# Exploring a nanobody interface with an MmpS family protein

The target is an MmpS family transport accessory protein from Sphingobacterium. The site lies mostly on its beta strands, where hydrophobic and polar side chains mingle, and extends into nearby loops.

Target sequence: MKNLRNLSLILLSLTFTLSSCSKDDEPTPGSETKEVQYKIIGSTGVNISTIVYYDGDTPVSKTGNFGSEWTSEAKISTKTPMISANGMGPNDNSTLKAQIIVDGKVVKESAASTGKILQTNVSLF

Starting nanobody, 113 residues: EVQLVESGGGVVQPGGSLRLSCVASRIIYGLFFMAWYRQTPGNQRDWLATIVTGAPSKYADSVKGRFTVSRDNAKNTVYLQMNSLRPEDTALYYCRDMMNQYWGQGTLVTVSS

The two are predicted to dock like this:
């Protein structure tokens, strides 16, 4: 068979350098430590009673009478930037929302919850 | 007051699977922020997983990829699916309502041949 030698297809480099692997383009949640500050904002007369956020990689809960606004220490190191809070408002128009702050700038804010029984949360992932 | 009752613990061989349940009653805020913890004798409770309304679930590195948290709000129940179990997963497992600071009584998981 004289044609088999000439049918040696050049193995075109199947080096499909598909360098655009979709998984390389997505940040993995919890893969990188961030430094954040949290803020919880209630309307007038709201009492914030429970605040839960991550300290490092574990959730931490605080309970008390925090009033209508609460701000964390300036830098909290975590791979999981997230905060949640409960509050009670004096009327059905009372509101509660949460913010994540990085380098003095609000980078994410929750939609305000509304009512006498209030809950809010926000995350960066 | 909130009451949390865990169930589904038992004895399983390494590599096996278990599904834990946590049934809540008298919830004021719903199952908004629920977590699973475990405890070995003489140690603090270790956080494992969190399920939060409106956010992705989170896992401790020691269980990521093996454990999955889920919720059925109609049944007031949170689940922990545990796969590829190892002897070091032997512990008393608790659910926690993070918003109201309640703990269940725990359910025992033993992984041994």
């Amino acid at each position: 068979m004289k044609n088999l030698r000439n049918l040696s297809l050049i193995l075109l480099s199947l080096t499909f350098t598909l360098s655009s692997c979709s998984k390389d383009d997505e940040p993995t949640p919890g893969s990188e430590t961030k430094e954040v500050q949290y803020k919880i904002i209630g309307s007038t007369g709201v009492n914030i009673s429970t605040i839960v956020y991550y300290d490092g990689d574990t959730p931490v809960s605080k309970t008390g009478n925090f009033g209508s606004e609460w701000t964390s220490e300036a830098k909290i190191s975590t791979k999981t930037p997230m905060i949640s809070a409960n509050g009670m408002g004096p009327n059905d128009n009372s509101t509660l929302k949460a913010q994540i702050i990085v380098d003095g700038k609000v980078v994410k804010e929750s939609a305000a919850s509304t009512g006498k029984i209030l809950q809010t949360n926000v995350s960066l992932f | 007051e909130v009451q949390l009752v865990e169930s589904g613990g038992g004895v399983v061989q390494p590599g096996g699977s278990l599904r834990l349940s946590c049934v809540a009653s008298r919830i004021i805020y719903g199952l908004f922020f629920m977590a699973w913890y475990r405890q070995t004798p003489g140690n603090q409770r270790d956080w494992l997983a969190t399920i939060v309304t409106g956010a992705p679930s989170k896992y401790a590195d020691s269980v990521k990829g093996r454990f999955t948290v889920s919720r059925d709000n109609a049944k007031n129940t949170v689940y922990l699916q545990m796969n590829s179990l190892r002897p070091e997963d032997t512990a008393l497992y608790y659910c926690r309502d993070m918003m109201n600071q309640y703990w269940g009584q725990g359910t025992l998981v033993t992984v041994s041949s």

All structures and binding effects here were computed, and none was measured at the bench. Numbering is sequential along each chain, with no antibody scheme applied. CDR1, CDR2 and CDR3 are the nanobody's binding loops.

## Y to V at position 29, Q to D at position 101

This variant scored about level with the start, which remained the running best. In CDR1, Y29 had rested against target N86, I117 and Q119, while valine found no steady partner. In CDR3, aspartate lost Q101's hydrogen bond to target S61. Binder A55 gained contact with target F125, but whether that offset the losses is unclear.

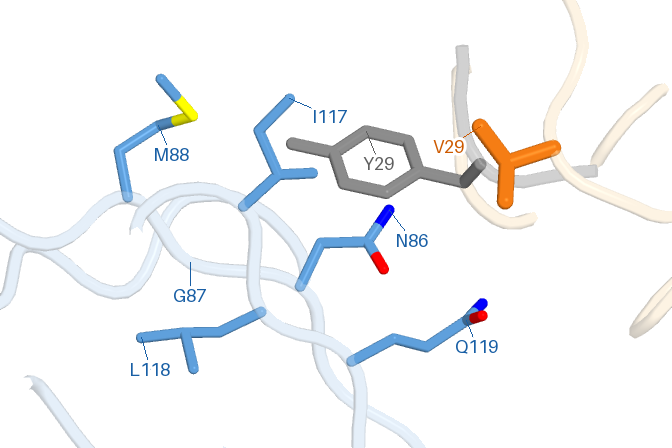
Y to V at position 29, with the old side chain gray, the new one orange, and target residues including N86, I117 and Q119 blue. In every panel, a dashed line is a polar contact in that particular model; some don't hold up in repeat predictions, and the text doesn't count them.

## T to V at position 50

The variant was predicted to bind worse and was dropped. Binder T50, in CDR2, had hydrogen-bonded to target Y54. Valine has a similar shape but no hydroxyl, and the nanobody could no longer be placed reliably, suggesting that polarity matters here.

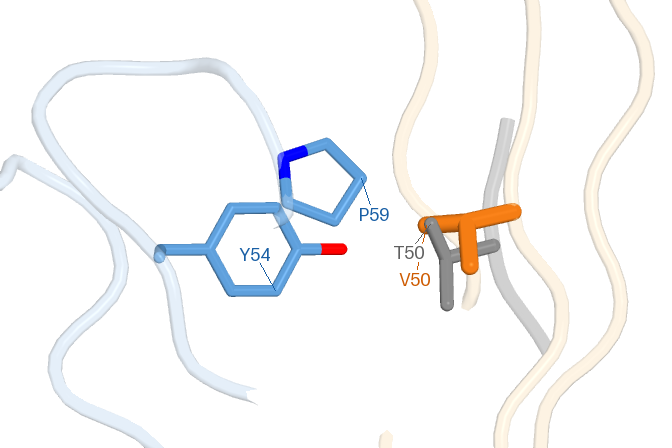
T to V at position 50, beside target Y54 and P59.

## Y to F at position 29, T to S at position 50

Together, these substitutions scored above the start and became the running best. F29 kept tyrosine's partners and added target L118, plausibly a good match for a more hydrophobic ring. S50 only grazed target Y54 and P59, without threonine's hydrogen bond, and CDR3 lost backbone hydrogen bonds to target T50 and S61. This comparison alone cannot credit either substitution.

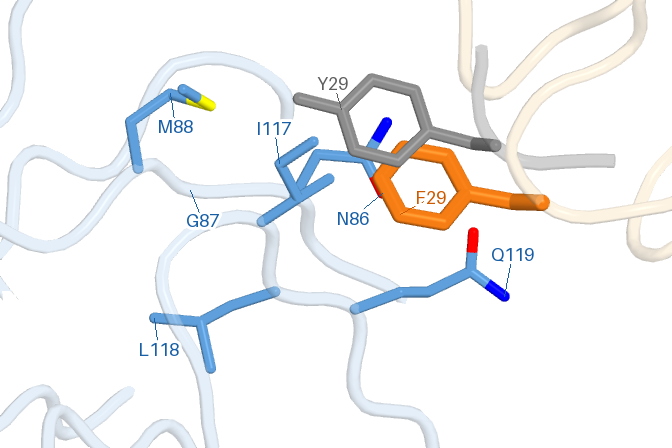
Y to F at position 29, near target N86, I117, L118 and Q119.

## F to Y at position 33, M to T at position 98

Predicted binding was far worse, and neither was kept. F33 in CDR1 had lain against target V52, Y54, P59 and M82, with M98 in CDR3 sharing V52 and P59. No dependable binding arrangement emerged afterward. Both substitutions add hydroxyls, which may suit this hydrophobic patch poorly.

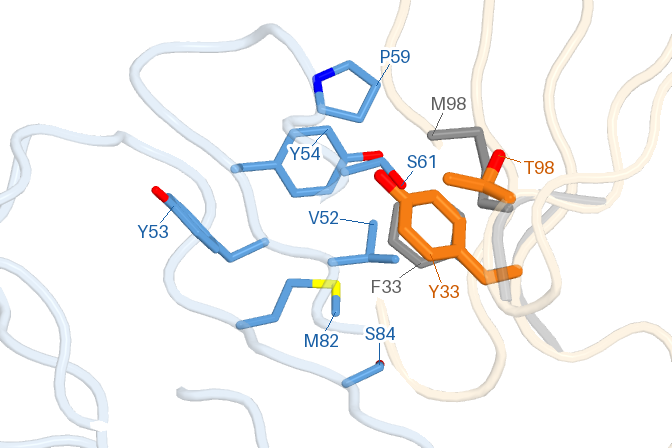
F to Y at position 33 and M to T at position 98, overlaid on the earlier pose near target V52, Y54, P59 and M82.

## G to D at position 54, R to S at position 96

This pair scored below the running best. In CDR2, G54's backbone hydrogen bond to target S123 gave way to a faint aspartate contact with target N121. In CDR3, serine lost R96's light touch on target S61. Binder K58 also lost its salt bridge to target D57 and hydrogen bond to T80, so the cost may have been partly indirect.

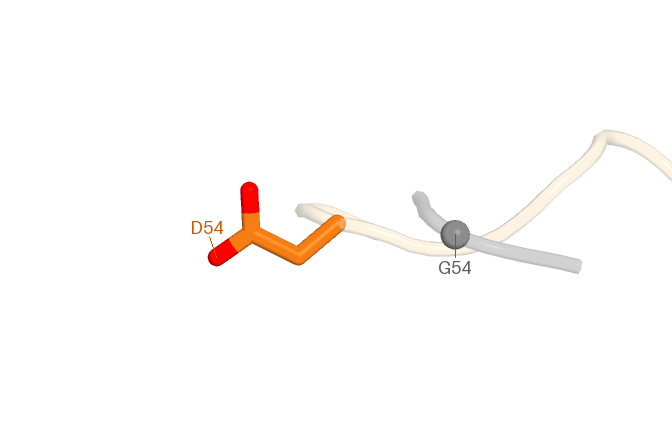
G to D at position 54, with no target residue close enough to draw.

## F to Y at position 29

With tyrosine restored, the nanobody was predicted to bind worse, so F29 stayed. The ring still met target N86, I117 and Q119 but no longer reached L118. This variant isolated position 29 and suggests that the spot prefers a ring without a hydroxyl.

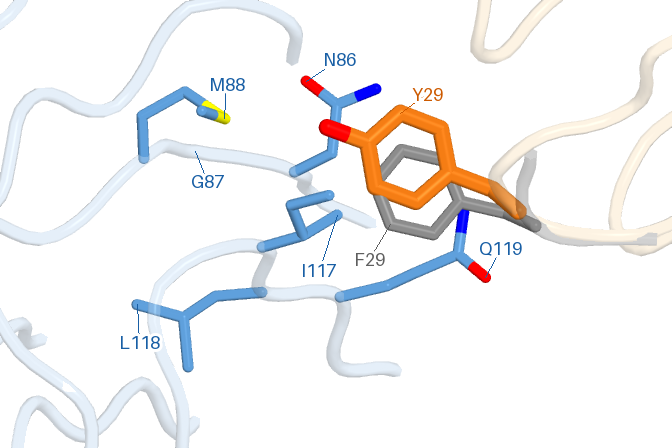
F to Y at position 29 near target I117, L118 and Q119, with the old binder overlaid on the new pose.

## F to S at position 29, P to L at position 56

The combination fell far below the running best. F29 had covered target N86 and I117 through Q119, while P56 in CDR2 had leaned on target F125. The variant's placement was too uncertain to assign contacts. Losing the aromatic surface, proline's rigidity or both could be responsible.

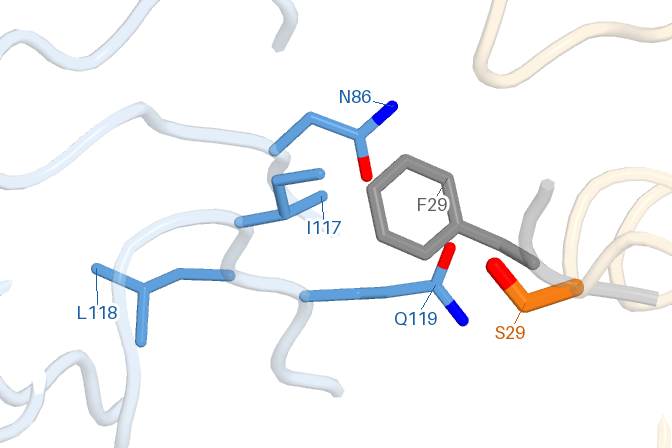
F to S at position 29, overlaid on the earlier pose near target N86, I117, L118 and Q119.

## K to R at position 58

Arginine was predicted to bind far better and was carried forward. At this CDR2 position, lysine had formed a salt bridge with target D57. Arginine gave that up, kept the contact with target Y54 and hydrogen bond to T80, and added hydrogen bonds to the backbone of target G30 and K79. Both side chains are positive, so the advantage probably came from arginine's broad tip, which donates hydrogen bonds in several directions.

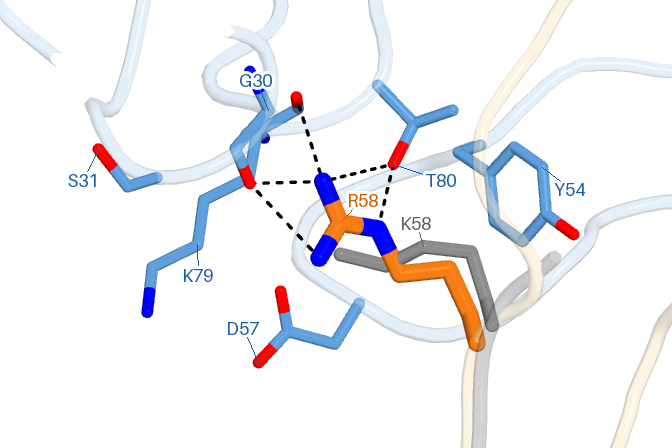
K to R at position 58, among target G30, Y54, D57, K79 and T80.

## P to D at position 56

This variant scored far below the running best. Proline had sat against target F125, which aspartate scarcely reached. Binder F29 also lost target L118, and binder G54 lost its hydrogen bond to target S123. A charged group is probably a poor substitute for proline's nonpolar ring beside phenylalanine.

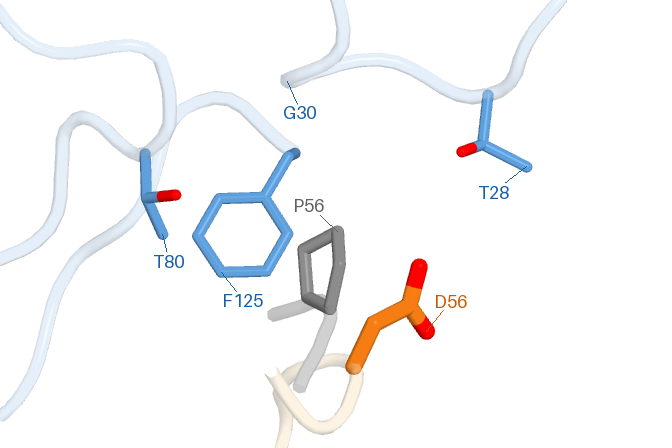
P to D at position 56, near target T28, G30, T80 and F125.

## S to V at position 50

Valine made predicted binding far worse, so serine stayed. It touched target P59 as well as serine's partner Y54, but binder F33 lost target Y54 and M82. The branched, nonpolar side chain may have gained its contact at a neighbor's expense.

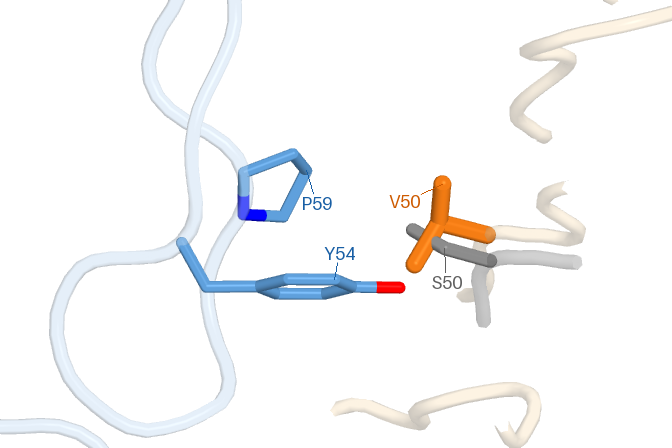
S to V at position 50, beside target Y54 and P59.

## F to W at position 32, A to V at position 55

This variant was predicted to bind better and became the running best. In CDR1, W32 kept phenylalanine's contact with target N121 and added hydrogen bonds to target S84 and N121. Tryptophan's ring NH plausibly suits these polar neighbors. In CDR2, V55 offered more hydrophobic surface to alanine's partners, target M82 and F125. Either substitution, or both, could explain the gain.

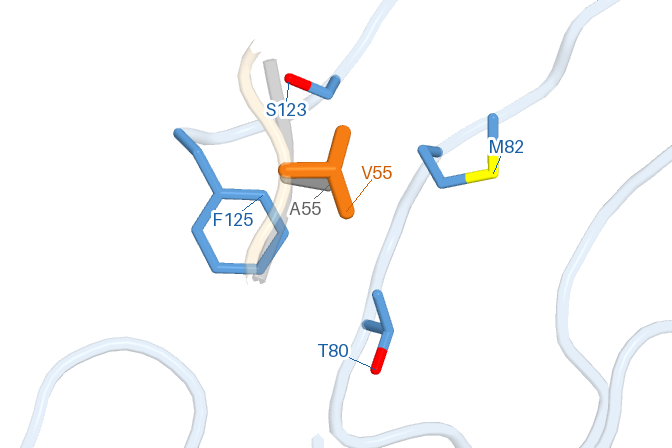
A to V at position 55, near target T80, M82, S123 and F125.

## S to T at position 50, M to Y at position 98

The pair scored below the running best. Threonine regained the hydrogen bond to target Y54, and Y98 added target S61 to methionine's partners, V52 and P59. However, binder W32 lost its hydrogen bonds, and R58 lost its bond to the target K79 backbone. Those losses may have outweighed the local gains.

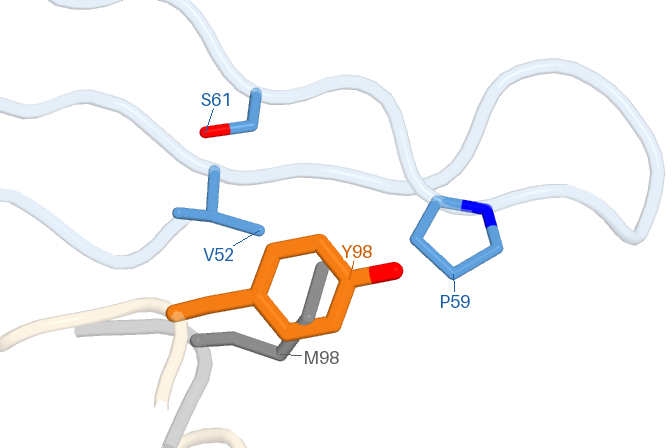
M to Y at position 98, near target V52, P59 and S61.

## S to M at position 50

With methionine, the nanobody was predicted to bind far worse, and serine was retained. Where serine had brushed target Y54 and P59, methionine pressed against Y54, M82 and F125, and the nanobody shifted. Binder W32 lost its hydrogen bonds and F33 lost target Y54, suggesting too little room for a long side chain.

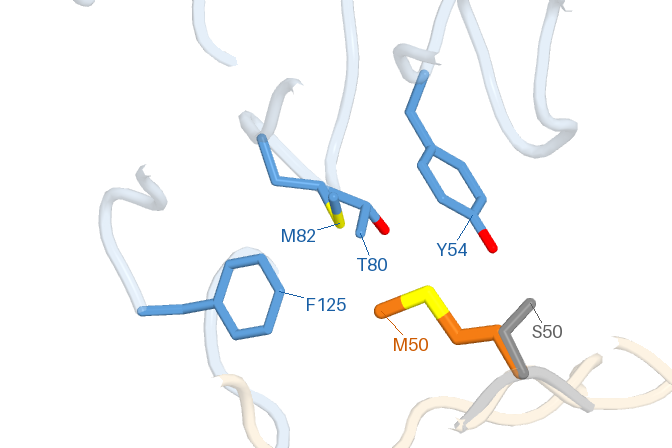
S to M at position 50 near target Y54, M82 and F125, with the old binder overlaid on the new pose.

## M to L at position 99

Leucine scored about the same and was not adopted. This CDR3 residue kept methionine's contacts with target V52, S84, A85 and Q119 and its backbone hydrogen bond to N86, adding another to target T50. The two hydrophobic side chains appear interchangeable here.

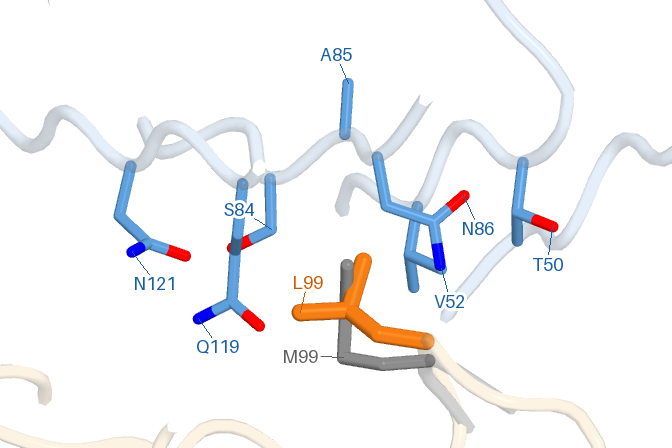
M to L at position 99, among target T50, V52, S84, N86 and Q119.

## Q to E at position 101

Predicted binding was essentially unchanged, and glutamine stayed. Glutamate preserved the hydrogen bond to target S61 but lost contact with T63. Like the earlier aspartate variant, this suggests a tolerant position.

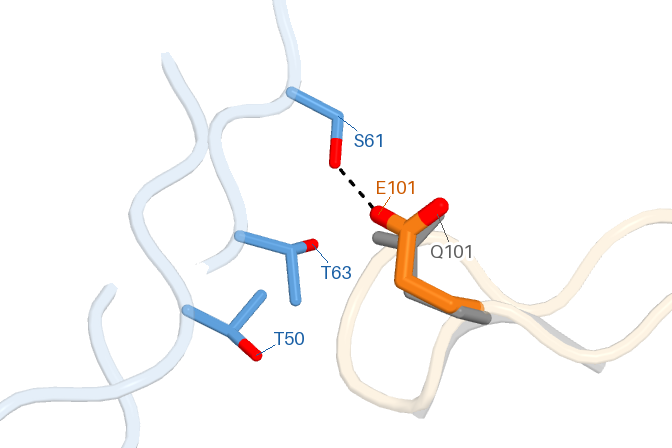
Q to E at position 101, near target T50, S61 and T63.

## W to D at position 32, P to L at position 56

These substitutions scored far below the running best. D32 traded tryptophan's hydrogen bonds with target S84 and N121 for one with Q119. L56 kept target F125 and added P27, but binder R58 lost its bonds to the target backbone. Removing the large ring or loosening CDR2 could each have contributed.

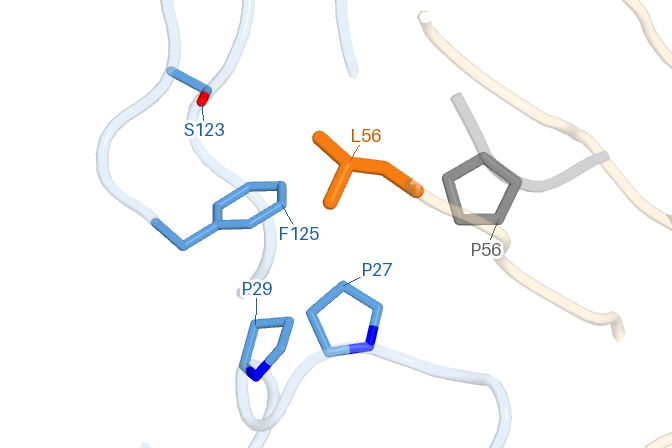
P to L at position 56, near target P27, P29, S123 and F125.

## G to Y at position 54, M to Q at position 99

The variant was predicted to bind worse and was set aside. Tyrosine, like glycine, only skimmed target S123 and F125. Q99 added a hydrogen bond to target N86 but lost V52, S84 and A85. Since leucine was tolerated, lost hydrophobic packing is a plausible cause, though tyrosine may share the blame.

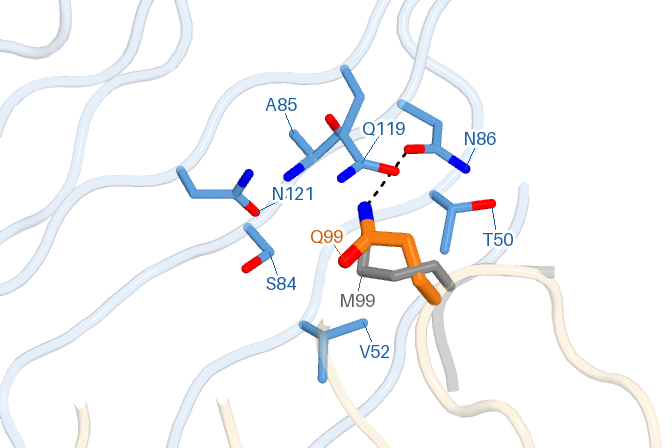
M to Q at position 99, among target V52, S84, A85, N86 and Q119.

## The resulting design

The overall best was predicted to bind far better than the start, with a confidently modelled interface. It carried Y to F at position 29, F to W at position 32, T to S at position 50, A to V at position 55 and K to R at position 58.

Final sequence: EVQLVESGGGVVQPGGSLRLSCVASRIIFGLWFMAWYRQTPGNQRDWLASIVTGVPSRYADSVKGRFTVSRDNAKNTVYLQMNSLRPEDTALYYCRDMMNQYWGQGTLVTVSS

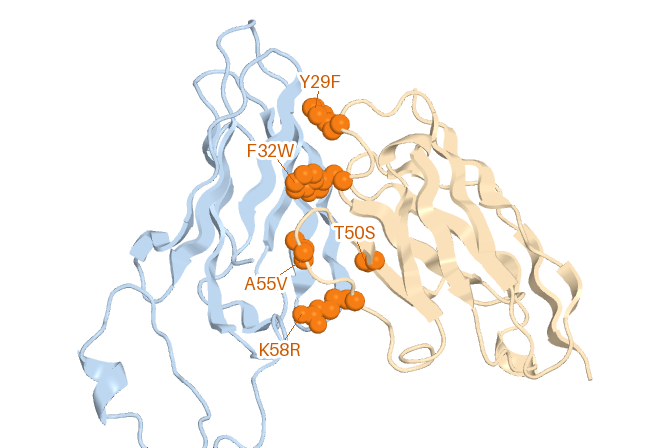
The final complex, with the target pale blue, the binder pale orange and side chains that differ from the start as orange spheres.

## What this target wants from a binder

The predictions most clearly favor arginine at binder position 58, reaching the target backbone at G30 and K79, phenylalanine at 29, against target I117 through Q119, and proline at 56, beside target F125. They also favor binder W32 and V55, introduced only as a pair.

Hydrophobic side chains at binder positions 33, 98 and 99 appear to suit the patch around target V52, though that evidence comes largely from combined substitutions. Binder position 50 seems best kept small and polar, while 101 tolerates a negative charge.

The predictions argue against valine or methionine at binder position 50, aspartate at 56 and tyrosine at 29. They also caution against adding a local contact when it costs established packing or hydrogen bonds elsewhere.